Designing a minibinder against a bacterial tetratricopeptide repeat protein

The target was a bacterial tetratricopeptide repeat protein, with this sequence: MRDDRLIEVVELLARGAWQEAHGIVQQDKSPEAAWLHGIVHTLEGDIENARHWYREANRTFPGAEAVQGEIATAREVLMAKDRHVE

The starting minibinder had this sequence: SEEVKREILEFKKRIFGLFQIVLEKKEAGKKVTETLYEDILSSAKLLLEVAPPDPEVEIAAREIAKVVEAAIAGEITGKEGKRRMEEKLGEL

The predicted pose of the binder on its target:
């Protein structure tokens, strides 16, 4: 399931494992994957590339210092999409 | 189909945008990371998945890979790489 793989990406990013997260998001064309891809490059320190991927996701890049907040937000967003009701 | 044409256009824009970053980094004297080149190559691979089977897309994807490899090897400038990329993608 597509959303399960992106939830795995968020968990990898939360642990700082951006190289492994990169391998997953580069295979996924969704806007959600593009957002997480931007977070990957933020953790990598390639801010020009990170800004590009945020643009692909139709999101404003919030600066490198916001990366932990972005990971937390992505977790909440993807978990909400995975749950339909409750 | 119209959905396939739209997806091809989106991947063309992505690949152009990523290679523009390569050009800007090279002109600024900055190192171009392996992950940036990987993003271009993976985007070309996804383009093939969006529009199979299409010989013109397959040829373009292979030519994009050749441009990236030449750029990694330092065999072409960033400007020449962008020019070749535009030529190959414009054929789609």
């Amino acid at each position: 399931m597509r959303d399960d793989r992106l939830i795995e990406v968020v968990e990898l990013l939360a642990r700082g494992a951006w190289q492994e997260a990169h391998g997953i998001v580069q295979q996924d064309k969704s806007p959600e994957a593009a957002w997480l891809h931007g977070i990957v490059h933020t953790l990598e320190g390639d801010i020009e590339n990170a800004r590009h991927w945020y643009r692909e996701a139709n999101r404003t890049f919030p600066g490198a210092e916001a990366v932990q907040g972005e990971i937390a937000t992505a977790r909440e967003v993807l978990m909400a999409k995975d749950r339909h009701v409750e | 189909s119209e959905e396939v044409k739209r997806e091809i256009l989106e991947f063309k824009k992505r690949i152009f945008g990523l290679f523009q970053i390569v050009l800007e980094k090279k002109e600024a004297g900055k190192k171009v990371t392996e992950t940036l080149y990987e993003d271009i190559l993976s985007s070309a691979k996804l383009l093939l998945e969006v529009a199979p089977p299409d010989p013109e897309v397959e040829i373009a994807a292979r030519e994009i890979a050749k441009v990236v490899e030449a750029a990694i090897a330092g065999e072409i400038t960033g400007k020449e790489g962008k020019r070749r990329m535009e030529e190959k993608l414009g054929e789609l």

All structures and binding effects described here were computed, and none was measured.

In round one, the binder went from F to W at position 11, and the modelled interaction got weaker. F11, on the first helix, had rested against the target's loop residue K29. The larger ring did the same, so the contacts did not explain the loss.

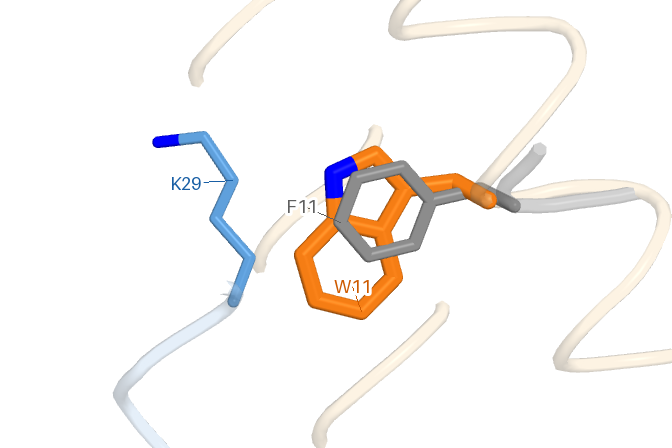
F to W at binder position 11 near target K29, with the old side chain gray, the new one orange and target residues blue. Each close-up shows one of several predicted models, with close polar atoms joined by dashes; the text goes by what most predictions agree on, which may be fewer bonds.

Round two combined F to E at position 11, L to S at 18 and K to F at 25. This was predicted to be very harmful, leaving no reliable bound structure. L18 had lain against the target's H52 and W53, and K25 had formed salt bridges with its D46 and E48. Hydrophobic contact and charge pairing were disturbed together, so no single change could be blamed.

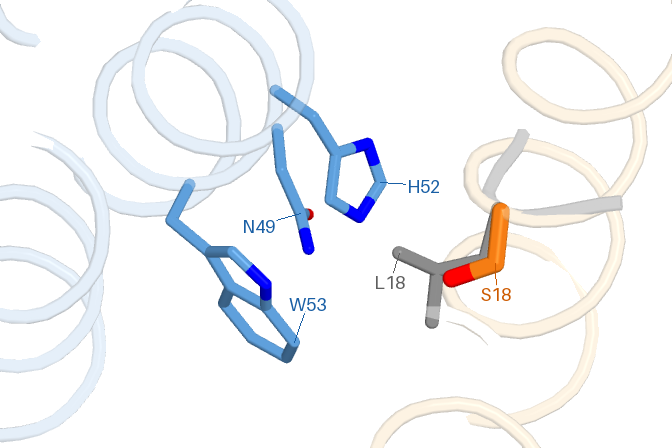
L to S at position 18, with target N49, H52 and W53.

Round three tried K to R at position 30, L to K at 36 and S to V at 43. The predicted effect was strongly deleterious, and the binder could not be placed with confidence. Its loop residue K30 had paired with target E48, while L36 and S43, on the second helix, had only grazed target N49 and W53, respectively. A new charge or a branched side chain may have fitted poorly there, but neither was tested alone.

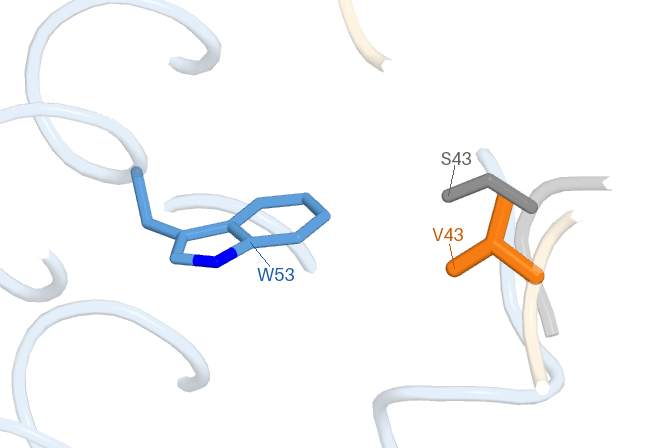
S to V at position 43, overlaid on the earlier pose, with target W53.

Round four brought R to E at position 14, D to E at 39 and E to A at 58. The modelled interaction got far weaker, with no dependable binding arrangement. R14 had lain against target W53 and formed a salt bridge with target E56, which a glutamate would be expected to repel. D39 had hydrogen bonded to the target's H22, H37, H41, N49 and W53. E58, on the third helix, had made no lasting contact.

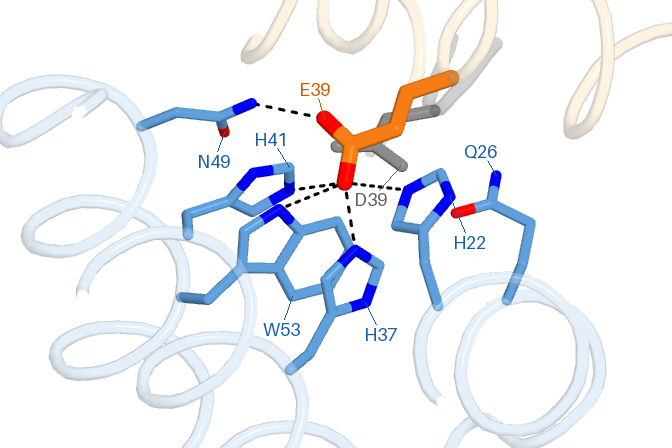
D to E at position 39, with target H22, H37, H41, N49 and W53.

Round five took D to E at position 39 alone. It was predicted to be severely harmful, again without a trustworthy complex. The charge was the same and the side chain just one carbon longer, which suggested that the target's cluster of histidines needed the carboxylate at a precise reach. This change alone could have accounted for the previous result.

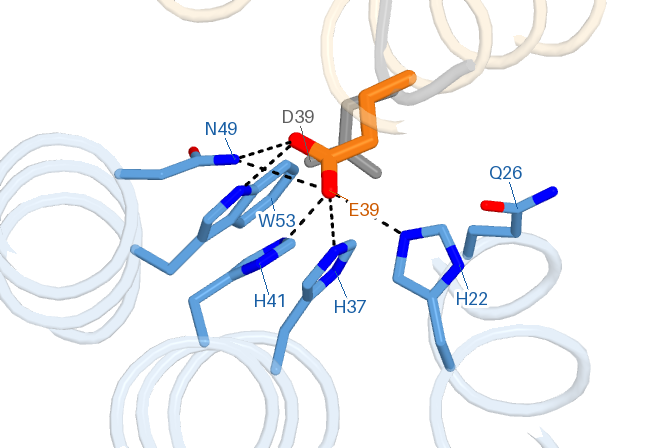
D to E at position 39, among target H22, H37, H41, N49 and W53.

In round six, F to M at position 11, L to W at 36 and S to M at 42 were together predicted to be neutral. W36 hydrogen bonded to target D46 and lay against D46, E48 and N49, and M42 extended the serine's contact with target Q26 to Q27. However, M11 only brushed target K29, and the salt bridges from binder K25 to D46 and binder K30 to E48 disappeared. Gains and losses may have cancelled, and the changes were not kept.

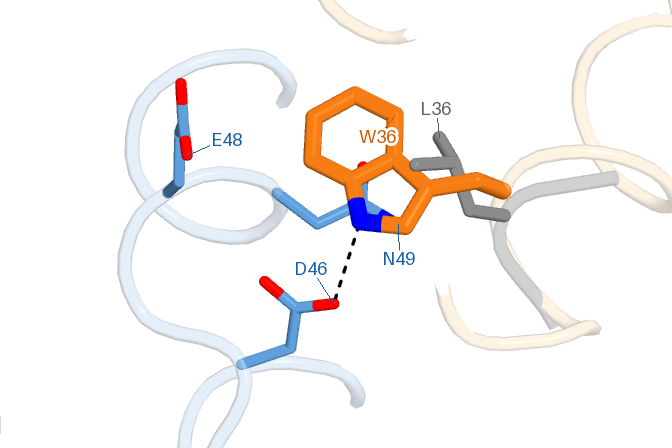
L to W at position 36, with target D46, E48 and N49.

Round seven changed D to V at position 39, and the modelled interaction weakened drastically, leaving no credible docked structure. A valine side chain could make none of the aspartate's hydrogen bonds. Taken with the glutamate result, this implied that both chemistry and length mattered here.

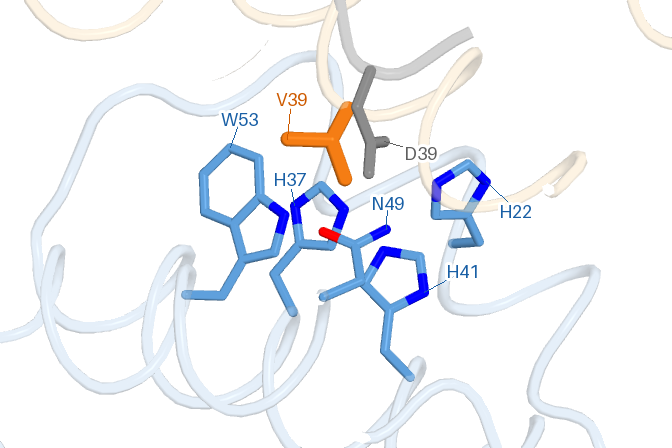
D to V at position 39, overlaid on the earlier pose, with target H22, H37, H41, N49 and W53.

Round eight combined R to K at position 14, L to G at 18 and E to S at 38, and was predicted to be deleterious. K14 still lay against target W53 and E56 but lacked the salt bridge. G18 lost target W53 and scarcely reached H52. S38 gained hydrogen bonding to target Q26, and binder D39 traded its bond to N49 for one to Q26. The new bonds apparently did not offset the losses along the first helix.

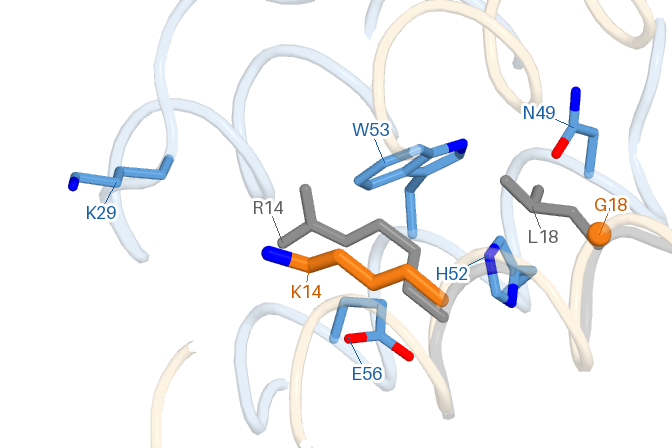
R to K at position 14 and L to G at 18, with target H52, W53 and E56.

In round nine, E to G at position 7 was predicted to be harmless, though no improvement. It removed a salt bridge with target K29, so that pairing probably contributed little. The starting sequence remained the best design so far.

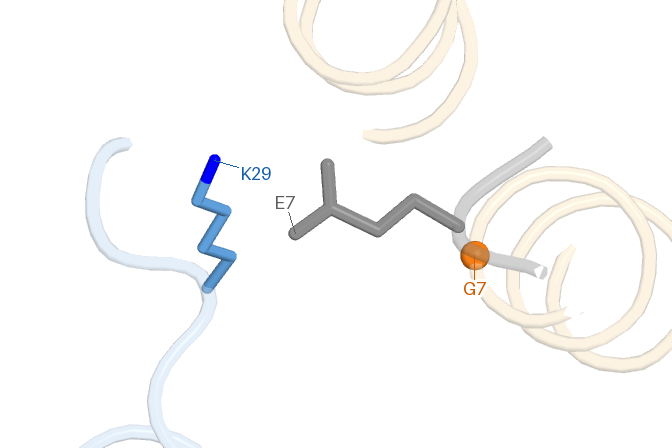
E to G at position 7, with target K29.

Round ten changed L to R at position 46, and the modelled interaction became much weaker. The binder's leucine had rested on target Q27, whereas the arginine found no stable partner. Elsewhere, binder R14 stopped packing against target E56, and binder D39 lost its hydrogen bond to target W53. New bonds appeared from binder T33 to target D46 and from D39 to target Q26. The long, charged side chain may have shifted how the whole binder sat.

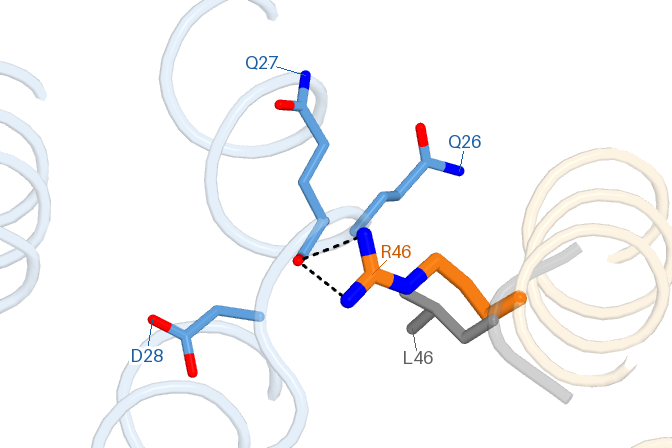
L to R at position 46, with target Q26, Q27 and D28.

Round eleven tried I to F at position 21, which was predicted to be harmful. The ring kept the isoleucine's contacts with target E48 and H52 and added N49, but binder K25 lost its salt bridge to E48. The extra bulk may have crowded that charge pair.

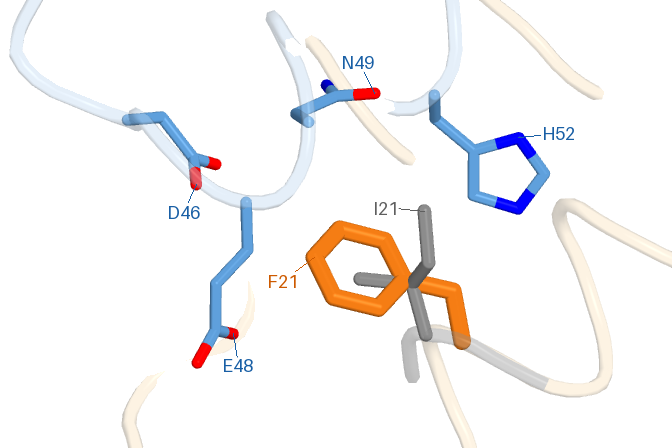
I to F at position 21, with target D46, E48, N49 and H52.

In round twelve, E to L at position 7 was predicted to be beneficial, giving a new best design so far. The salt bridge with target K29 vanished and the leucine made no persistent contact, so the contacts did not explain the gain. Since glycine had been neutral, simply removing the charge was unlikely to be the reason.

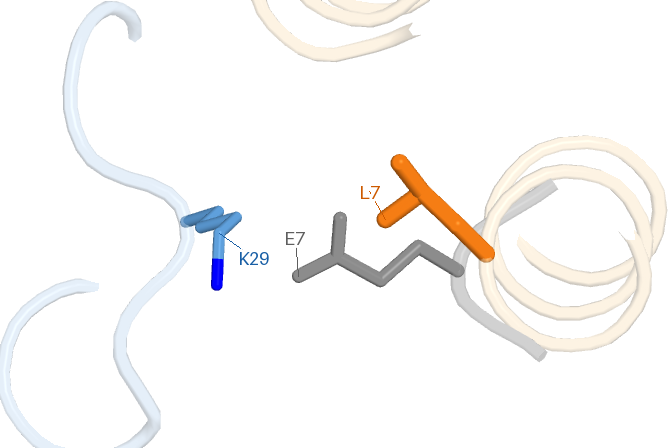
E to L at position 7, with target K29.

Round thirteen started from that design, with L to E at position 7, I to L at 21 and E to K at 24. The modelled interaction got stronger, and all three were carried forward. E7 regained its salt bridge with target K29, while binder L46 lost a contact with that lysine. L21 lay against target E48 and N49 rather than E48 and H52. K24 only just reached E48, but a positive charge plausibly suited this acidic patch better than a negative one. The credit could not be divided among the changes.

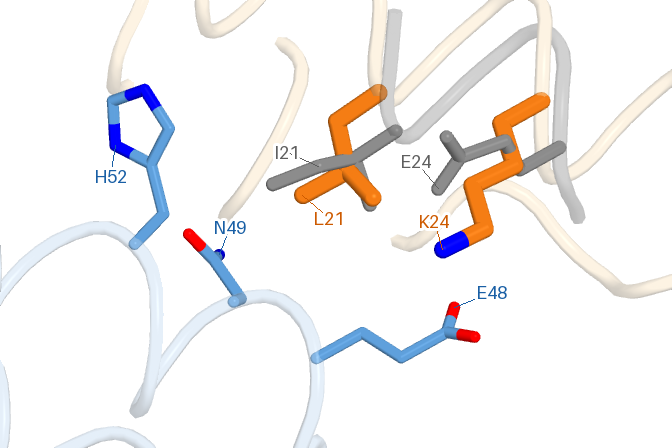
I to L at position 21 and E to K at 24, with target E48, N49 and H52.

Round fourteen added G to E at position 17. This was predicted to be helpful and became the best design so far. Glycine had hardly met target H52, whereas glutamate lay against it and formed a salt bridge with target R55. Binder K24 also gained a salt bridge with target E48. These gains seemingly outweighed the like charge of nearby target E56 and the loss of binder L18's contact with W53. Replacing glycine may also have steadied the helix.

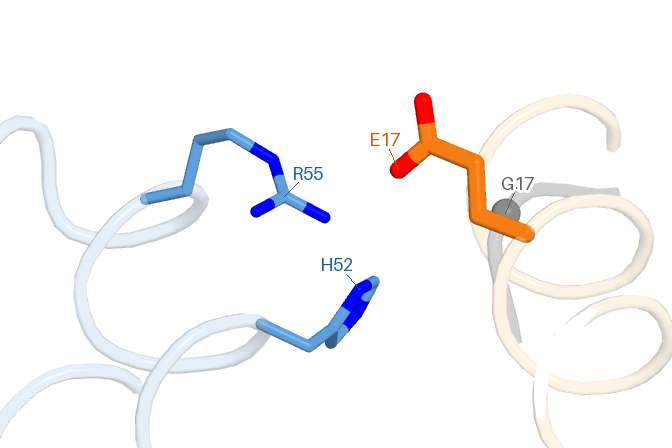
G to E at position 17, with target H52 and R55.

Round fifteen combined L to V at position 21, L to I at 36 and D to E at 39. The prediction was strongly deleterious, with no convincing bound arrangement. L21 had contacted target E48 and N49, and L36 had skimmed N49. The likeliest cause, though, was disruption of D39's hydrogen bonds, since that change had been so costly alone.

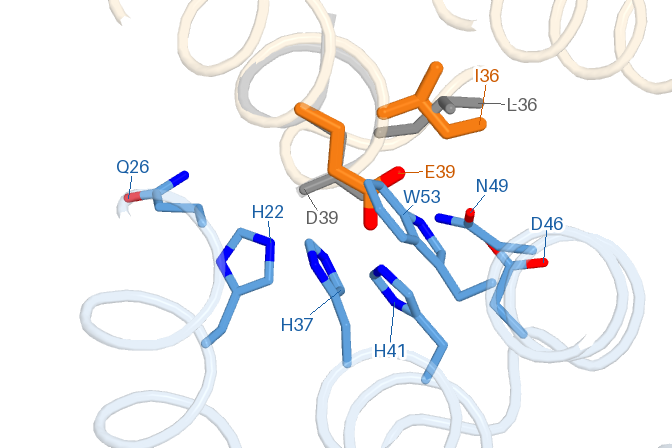
D to E at position 39 and L to I at 36, overlaid on the earlier pose, with target H22, H37, H41, N49 and W53.

In round sixteen, F to S at position 11 made the modelled interaction weaker. Serine lost the contact with target K29, presumably being too small and polar to cover the lysine's hydrocarbon stem. Tryptophan had also fared worse, so size alone was not the answer.

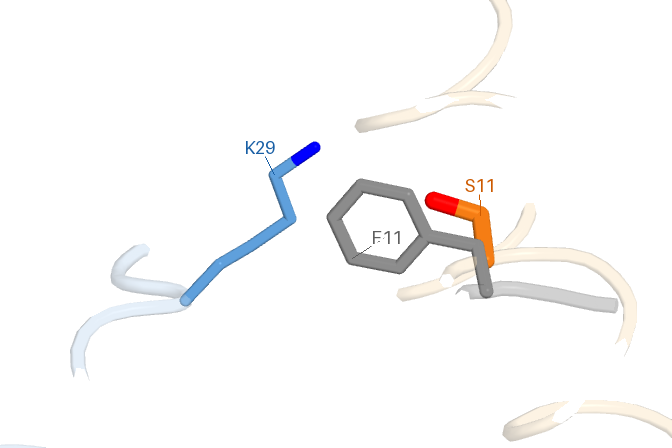
F to S at position 11, with target K29.

Round seventeen changed E to M at position 38 and was predicted to be neutral. Both side chains only skirted target H22 and Q26, so the charge seemed dispensable. The change was not kept.

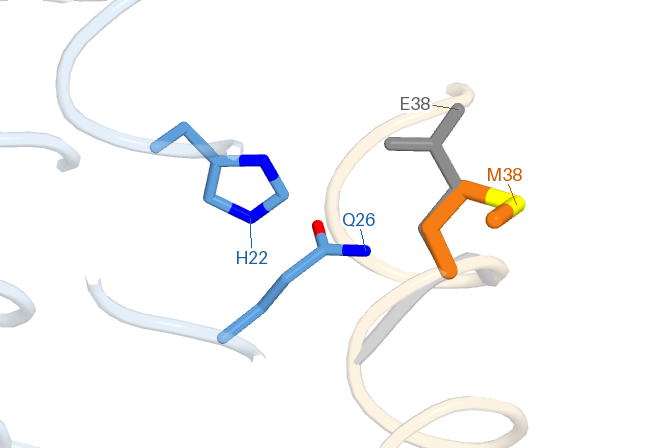
E to M at position 38, with target H22 and Q26.

With E to L at position 38 in round eighteen, the modelled interaction was essentially unchanged. Leucine made the same glancing contacts with target H22 and Q26, suggesting little to gain from a hydrophobic residue here. Glutamate stayed.

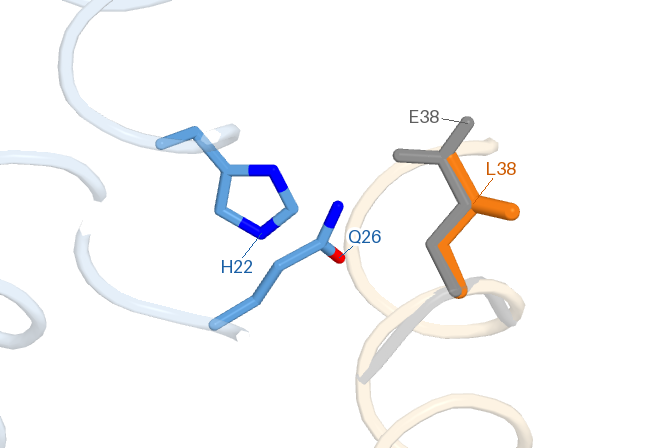
E to L at position 38, with target H22 and Q26.

The best design overall came from round fourteen. It differed from the start by G to E at position 17, I to L at 21 and E to K at 24. Its interface was modelled with confidence, and its predicted binding was far better than at the start.

Its sequence was: SEEVKREILEFKKRIFELFQLVLKKKEAGKKVTETLYEDILSSAKLLLEVAPPDPEVEIAAREIAKVVEAAIAGEITGKEGKRRMEEKLGEL

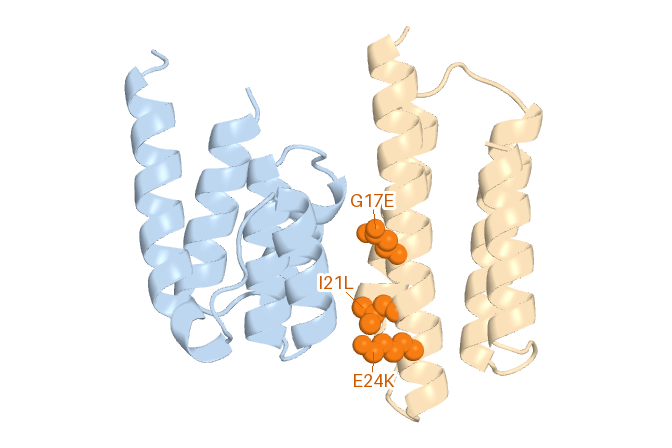
The final complex, with the target pale blue, the binder pale orange and side chains that differ from the start as orange spheres.

So what did this target want from a binder? Above all, the predictions favored aspartate at position 39, hydrogen bonded to the target's H22, H37, H41 and W53. Beside it, binder T35 and S42 met target E44 and Q26, though their own contributions were never isolated.

Along the first helix, the predictions favored complementary charges: R14 for target E56, E17 for target R55, and K24 and K25 for the acidic patch of D46 and E48. They also favored phenylalanine at 11 against target K29, and leucines at 18 and 21 against target H52 and the E48 and N49 pair. Of these, only positions 11 and 17 had their final residue supported by single changes. Positions 7 and 38 were tolerant.

The predictions argued against glutamate or valine at 39, arginine at 46, an aromatic ring at 21, and tryptophan or serine at 11. Extra contacts did not help the modelled interaction when they came at the expense of salt bridges to the acidic patch.